# Predicted effects of side-chain replacements in a minibinder against a WxcM-like domain-containing protein

The target is a bacterial WxcM-like domain-containing protein.

Target sequence: MKPIPKHSDERGFLIEFLREDENILNFKGQVYASTISPGDIRGNHYHNEKTEIFCVLKGKLKVLIQNINSNKVDEFILDGNKEDLDRLLVPPKFAHTFTNIGNEEVILLAWGNKVHNHEDPDQYEFIIKKQ

Starting binder sequence: NAAERKLALSIILEVMNEYFRDAVDEGVDTFEELEAVLREARAEIEARFEENGLDAEEYQEAIDNWIEEYSETYERMIELGQEEANQ

Co-folded model of the target and the binder:
């Protein structure tokens, strides 16, 4: 995905995570944020119905991506310290794992095209093993 | 208008997700197979646009952008598979 500018000054920064004129927002789904402590891991799952877009606002996150019918593992770094912030799209059936490889708390921002249903989540465990 | 645009974007995303799920489940692992999947997904998007009174020409940039974003993820997995086979 096209990186987004980080508009910074002495007070902090502002980002426009997803803009309507990018033809992304269909008014469905949700935006959420989560934090990841140094050395901790989140994810190890895939979705059948949901597409998600991720951005890291603070810290350094290693992302592993794997098509569940493949033994091939792709690796990305999402780094909140870059001048322009990367965005990562994860379609259905692509397992993903997030590891905080830095020394500070990661702040992860996400949009998903479907609302999370806590009683019937579209979330299937898949542990990515990359050696 | 805004309602029309939201419907158009929902159709694009829904079809891309349907075709990608099927591609993964069928074990698509060549660029030729993926190209066929993407061509069929575009045709289905256009067919659903017609069924809903939407003008596909008005949304060609959105369709192209979503197809490209989805294909990049799948193509990387195909590329990694070919590189490992050469090792």

Every structure and binding effect reported here is computed, not measured.

## N to M at position 17, R to N at position 21

Replacing N17 and R21, both on the binder's helix 1, gives a poorer predicted binder than the starting design, which remains the running best. In the starting design, N17 hydrogen-bonds to the target's T51 and the backbone of E49, while R21 forms a salt bridge with E49 and lies against K93. The variant's modelled complex is too uncertain to show new contacts. A likely reason is that methionine cannot hydrogen-bond through its side chain as asparagine does, and that asparagine lacks arginine's charge.

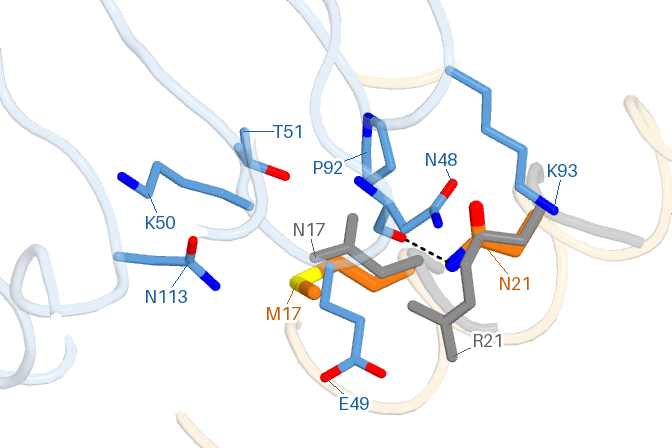
N17M and R21N, shown with the old side chains in gray, the new ones in orange and target residues including E49, T51 and K93 in blue. Each close-up shows one of several predicted models, with close polar atoms joined by dashes; the text follows the consensus of the predictions, so the two can differ.

## T to G at position 73, M to W at position 77

With T73 and M77 on helix 3 both replaced, predicted binding is weaker, and neither change is kept. T73 sits against the target's P91 and F94; glycine has no side chain to do so. W77 stays beside N67 and K72 and adds S70, but neighbouring contacts disappear, including F20 with P91 and Y70 with L89. The lost side chain at 73 may outweigh what tryptophan gains, though the pair is not separated.

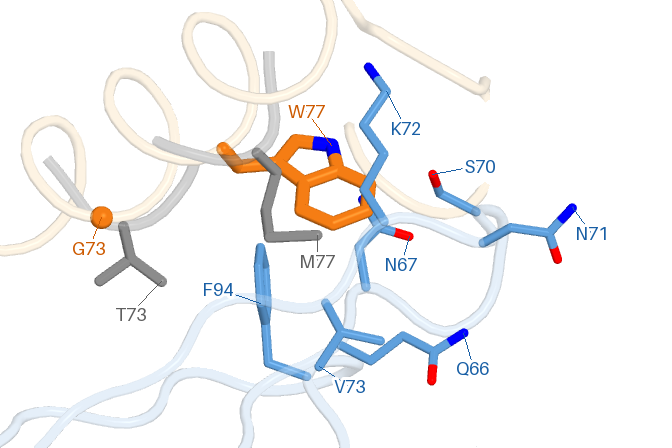
T73G and M77W beside the target's N67, S70, K72 and F94.

## N to S at position 17, G to E at position 27, G to A at position 81

This variant changes N17 on helix 1, G27 in a loop and G81 on helix 3. It is a better predicted binder, and all three replacements are carried forward as the new running best. S17 keeps the hydrogen bond to the target's T51, gains one to N113 and still touches P92, but gives up the bond to the backbone of E49. E27 now reaches N69, and A81 rests on K72. Serine, small and polar, plausibly suits this polar spot, but the gain belongs to the three changes together.

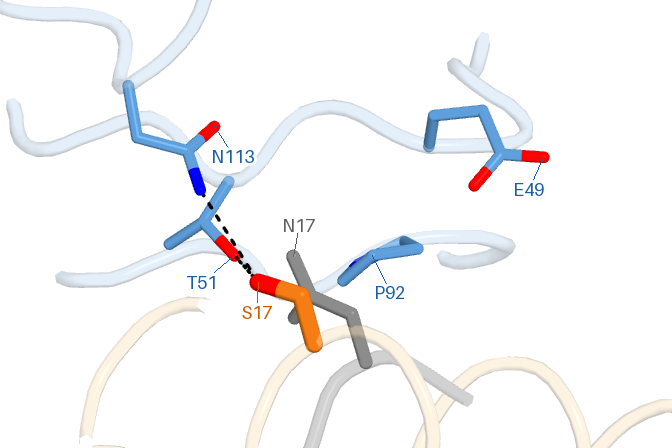
N17S near the target's E49, T51, P92 and N113.

## R to Q at position 5, K to R at position 6

Changing R5 and K6, neighbours on helix 1, is predicted to impair binding, so the running best stands. R5 forms a salt bridge with the target's E20; Q5 instead hydrogen-bonds to N23. R6 settles more fully against N26 and F27 than K6 did. E69 also loses its salt bridge with R87. Losing two charge pairs may contribute, but the variant cannot say which replacement does the harm.

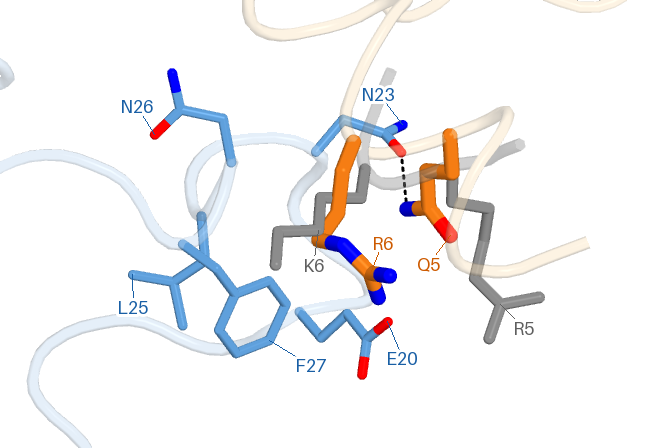
R5Q and K6R beside the target's E20, N23, N26 and F27.

## Y to F at position 70, R to L at position 76

Both positions lie on helix 3, and replacing them together brings a large predicted loss; the running best does not change. F70 still rests against the target's T51, L89 and P91 but no longer hydrogen-bonds to T51. R76 had a salt bridge with D74 and a hydrogen bond to the backbone of E75, whereas L76 only grazes D74 and F76. An uncharged leucine beside an acidic residue is a probable contributor, alongside the missing hydroxyl at 70.

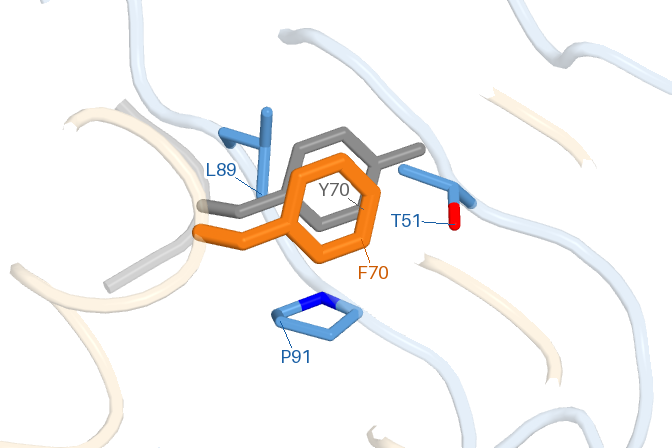
Y70F against the target's T51, L89 and P91.

## Y to F at position 59, T to I at position 73

For this pair on helix 3, predicted binding is essentially unchanged, and the replacements are not adopted. Residue 59 has no lasting target contact in either form. I73 keeps T73's contacts with the target's I65, F76 and F94 and adds P91. Elsewhere, E69 loses its salt bridge with R87, which may offset the extra greasy contact.

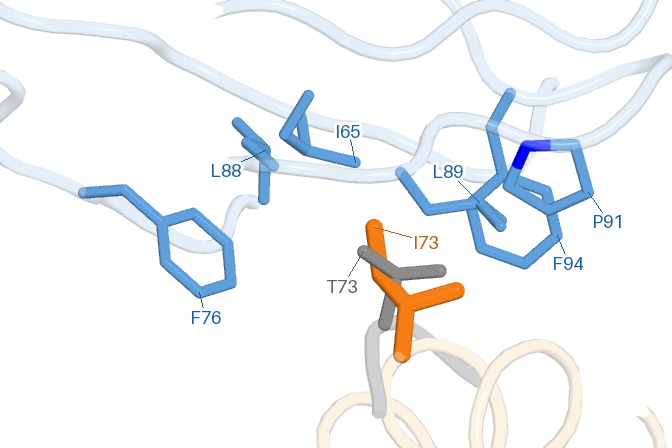
T73I among the target's I65, F76, P91 and F94.

## K to R at position 6, R to F at position 21

Replacing K6 and R21 on helix 1 leaves a far poorer predicted binder, and the running best is retained. K6 only brushes the target's L25, N26 and F27, while R21 lies along N48 and K93. The new contacts cannot be read from the uncertain model. One plausible problem is that phenylalanine is a poor substitute for a charged side chain in such polar surroundings.

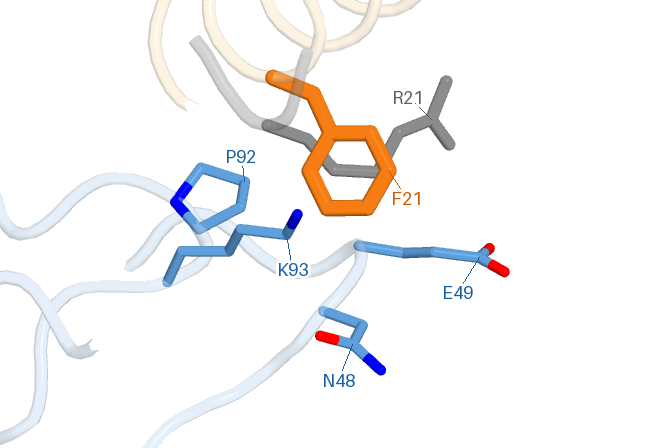
R21F near the target's N48, E49, P92 and K93.

## L to G at position 9, M to Q at position 77

This variant, with L9 on helix 1 and M77 on helix 3 replaced, is superior by the score and becomes the running best with both changes. G9 gives up L9's contacts with the target's N23 and L25. Q77 stays against N67 and S70 and adds a hydrogen bond to S70. Nearby, Y59 and A62 now touch I24. Glutamine's polarity probably fits the polar residues around 77, but the two replacements share the credit.

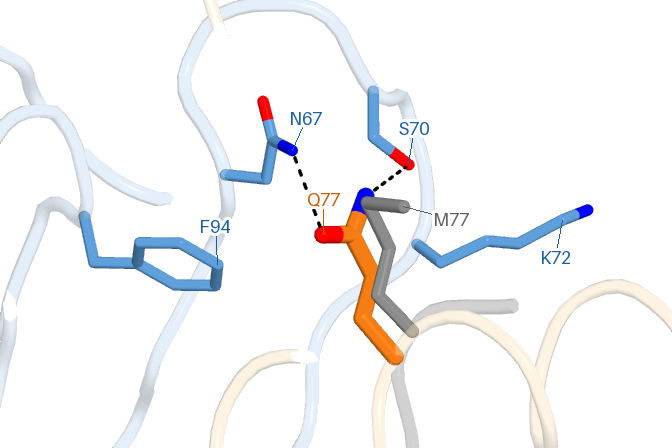
M77Q beside the target's N67, S70, K72 and F94.

## A to E at position 62, Y to K at position 70, L to T at position 80

Three replacements along helix 3 produce a much weaker predicted binder, and none is carried forward. Before the change, A62 touches the target's I24, L80 lies against K72 and D74, and Y70 hydrogen-bonds to T51 while covering L89 and P91. The variant's own contacts are not resolved. Lysine lacks tyrosine's aromatic ring, a likely cost beside L89 and P91, though the three effects are not separable.

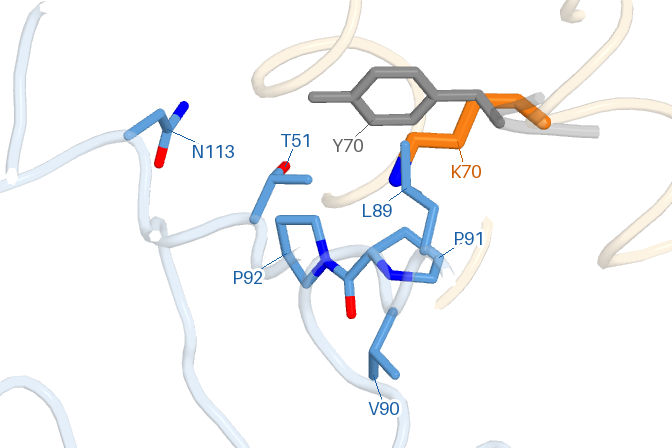
Y70K laid onto the earlier design's pose, near the target's T51, L89 and P91.

## G to T at position 9, A to V at position 62

Here G9 on helix 1 and A62 on helix 3 are replaced, with no meaningful predicted change, and the running best keeps its glycine and alanine. T9 hydrogen-bonds to the backbone of the target's N23 and touches F27. V62, however, loses A62's contact with I24, and Y59 leaves I24 too. New contacts at one position seem to be balanced by losses nearby.

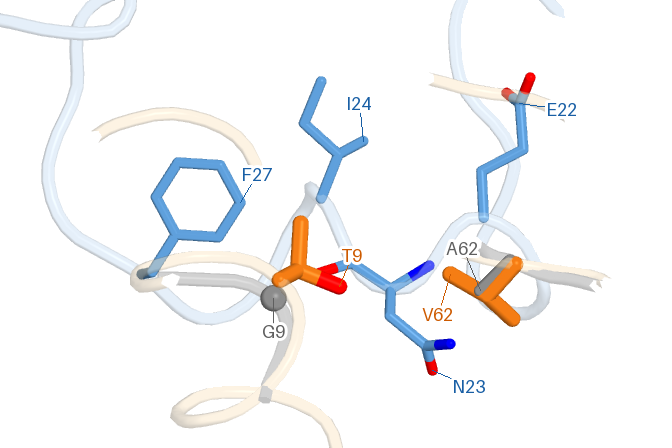
G9T and A62V around the target's N23, I24 and F27.

## S to F at position 17, V to N at position 24, W to I at position 66

Replacing S17 and V24 on helix 1 and W66 on helix 3 is predicted to impair binding severely, so the running best holds. S17 hydrogen-bonds to the target's T51, V24 sits among N67, N69, K93 and F94, and W66 covers N23, L25, I53 and L89. No dependable new contacts emerge. Isoleucine is smaller than tryptophan and not aromatic, so it probably covers less of that patch, but any of the three could be responsible.

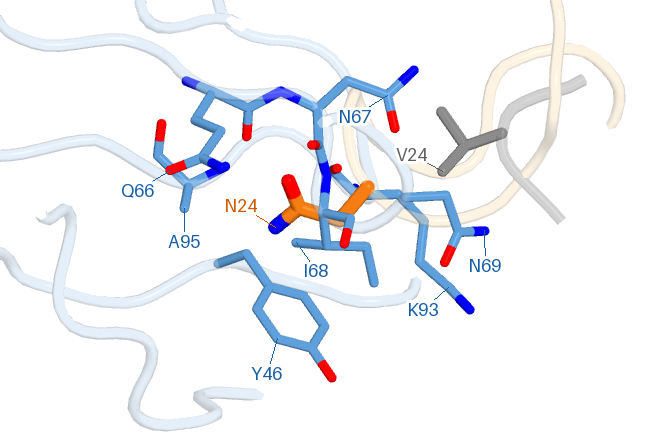
V24N laid onto the earlier design's pose, near the target's N67, N69 and K93.

## R to A at position 5, L to T at position 13, S to L at position 17

These three helix 1 replacements together cause a large predicted loss, and the running best is unaltered. A5 has no salt bridge to the target's E20, T13 no longer touches W111, and L17 trades the hydrogen bond to T51 for contact with E49 and P92. Several useful interactions vanish at once, which fits the result without ranking their importance.

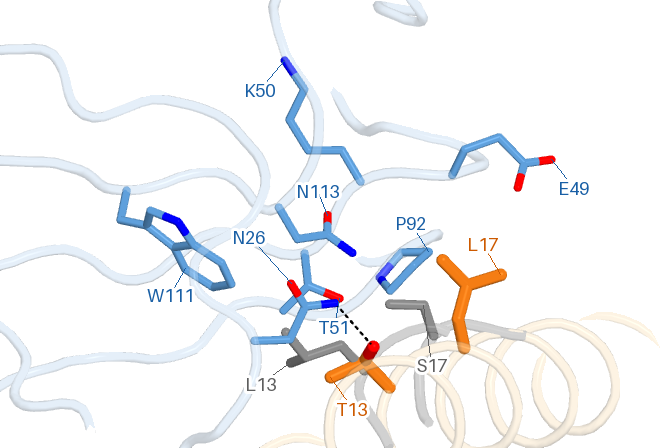
L13T and S17L near the target's T51, P92, W111 and N113.

## R to Q at position 5

Made alone on helix 1, this replacement leaves predicted binding about level, and R5 is kept. The salt bridge with the target's E20 is gone, and Q5 merely grazes I24. The bridge therefore appears to contribute little to the prediction, perhaps because so polar a contact competes with water.

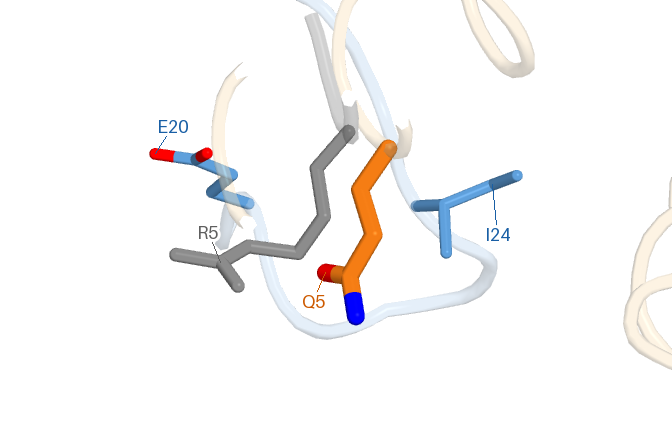
R5Q beside the target's E20 and I24.

## F to Y at position 20

This single change on helix 1 gives an inferior variant by the score, and F20 stays. Both side chains rest against the target's P91, so the contacts do not explain the loss. Tyrosine's added hydroxyl makes no recorded bond to the target, and its polarity may be unwelcome here.

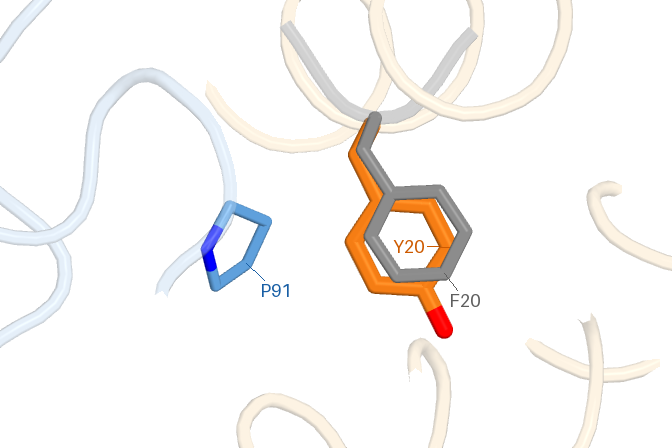
F20Y against the target's P91.

## T to V at position 73

With only this helix 3 residue replaced, predicted binding is stronger, and V73 enters the running best. T73 touches the target's P91 and F94 and hydrogen-bonds to the backbone of L89. V73 gives up that bond but reaches I65 and F76 as well as P91 and F94. Valine's nonpolar side chain presumably suits this largely greasy pocket better.

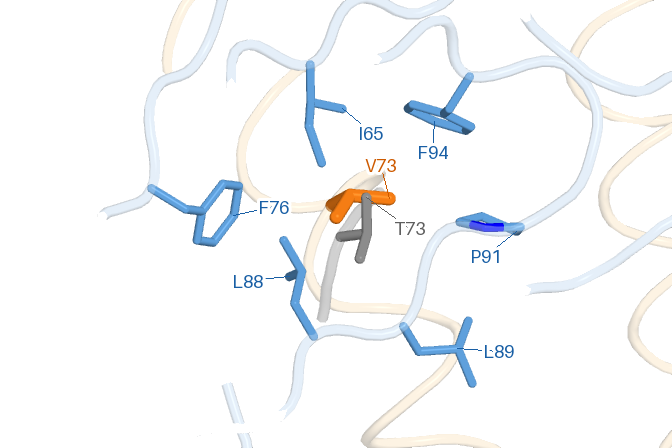
T73V among the target's I65, F76, L89, P91 and F94.

## R to Q at position 5, E to S at position 72, Q to K at position 77

This variant combines R5 on helix 1 with E72 and Q77 on helix 3, and it is a far poorer predicted binder; the running best is unchanged. S72 loses E72's hydrogen bond to the backbone of the target's M1. K77 loses Q77's bonds to the backbone of I65 and K72, along with contact with F94. Placing lysine near the target's K72 may add charge repulsion, although the share of each change is unknown.

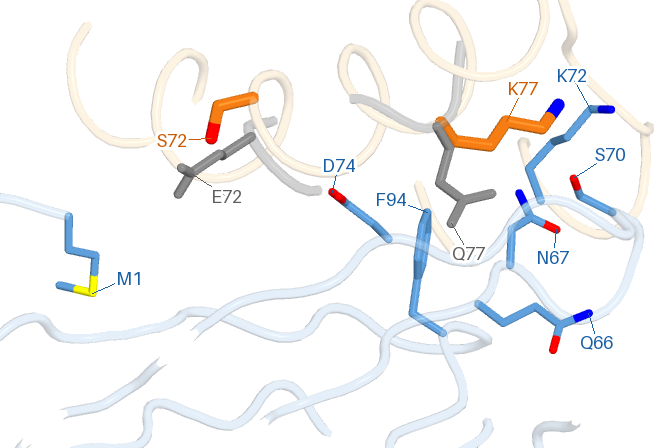
E72S and Q77K near the target's M1, N67, S70, K72 and F94.

## A to T at position 8, N to E at position 65, R to H at position 76

Replacing A8 on helix 1 and N65 and R76 on helix 3 results in a large predicted loss, and nothing is adopted. T8 gains a hydrogen bond to the target's N23, and E65 just reaches K2. H76 still hydrogen-bonds to D74, but R76's salt bridge and its bond to the backbone of E75 are absent. Weaker charge pairing at 76 is a reasonable suspect, not an isolated cause.

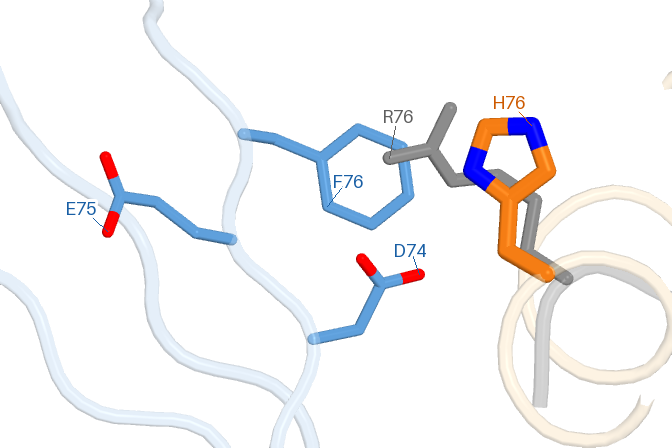
R76H beside the target's D74, E75 and F76.

## D to L at position 25, E to D at position 69

With D25 on helix 1 and E69 on helix 3 replaced, predicted binding is weaker, and both original residues remain. L25 still touches the target's K93 but cannot pair with its charge. D69 turns to M1, losing E69's salt bridge with R87 and its contacts with K2 and L89. Aspartate keeps the charge but is shorter, which may explain the lost reach.

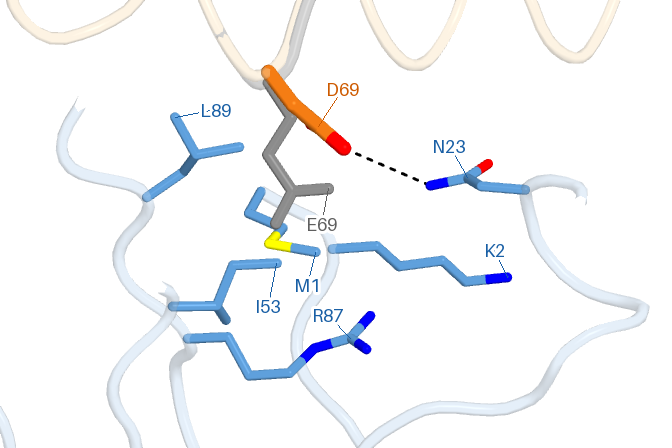
E69D near the target's M1, K2, R87 and L89.

## The final design

The overall best is the running best that carries S17, E27, A81, G9, Q77 and V73. It is predicted to bind far more strongly than the starting design.

Final binder sequence: NAAERKLAGSIILEVMSEYFRDAVDEEVDTFEELEAVLREARAEIEARFEENGLDAEEYQEAIDNWIEEYSEVYERQIELAQEEANQ

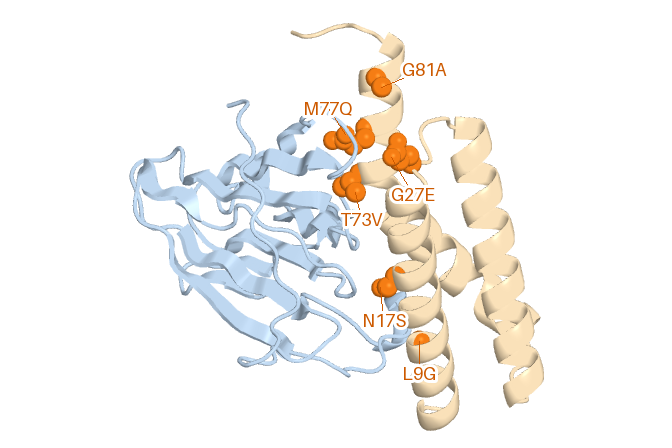
The whole final complex, with the target in pale blue, the binder in pale orange and the changed side chains as orange spheres.

## What this target wants from a binder

The predictions favor nonpolar or aromatic side chains facing the target's greasy surface. V73 beside I65, F76, P91 and F94 has the clearest support, since it improves the score alone; glycine there accompanies a loss. F20 against P91 is also preferred to tyrosine in a single-change test. W66 and Y70 cover L89 and its neighbours, and their replacements appear only in losing combinations.

Polar sites call for matching groups. At 17, small serine bonds with T51, while methionine, phenylalanine and leucine all occur in poorer variants. At 77, glutamine suits the polar surroundings better than lysine or tryptophan appears to, though always alongside other changes.

Charge matters most plausibly where R76 meets D74, D25 meets K93 and E69 meets R87. The R5 bridge to E20 looks dispensable, as glutamine alone costs almost nothing. What to avoid is emptying the pocket at 73, putting greasy residues at 17 or 21, and removing the charges at 25 and 76. Most of these warnings rest on combined replacements, so they are leads to test one at a time.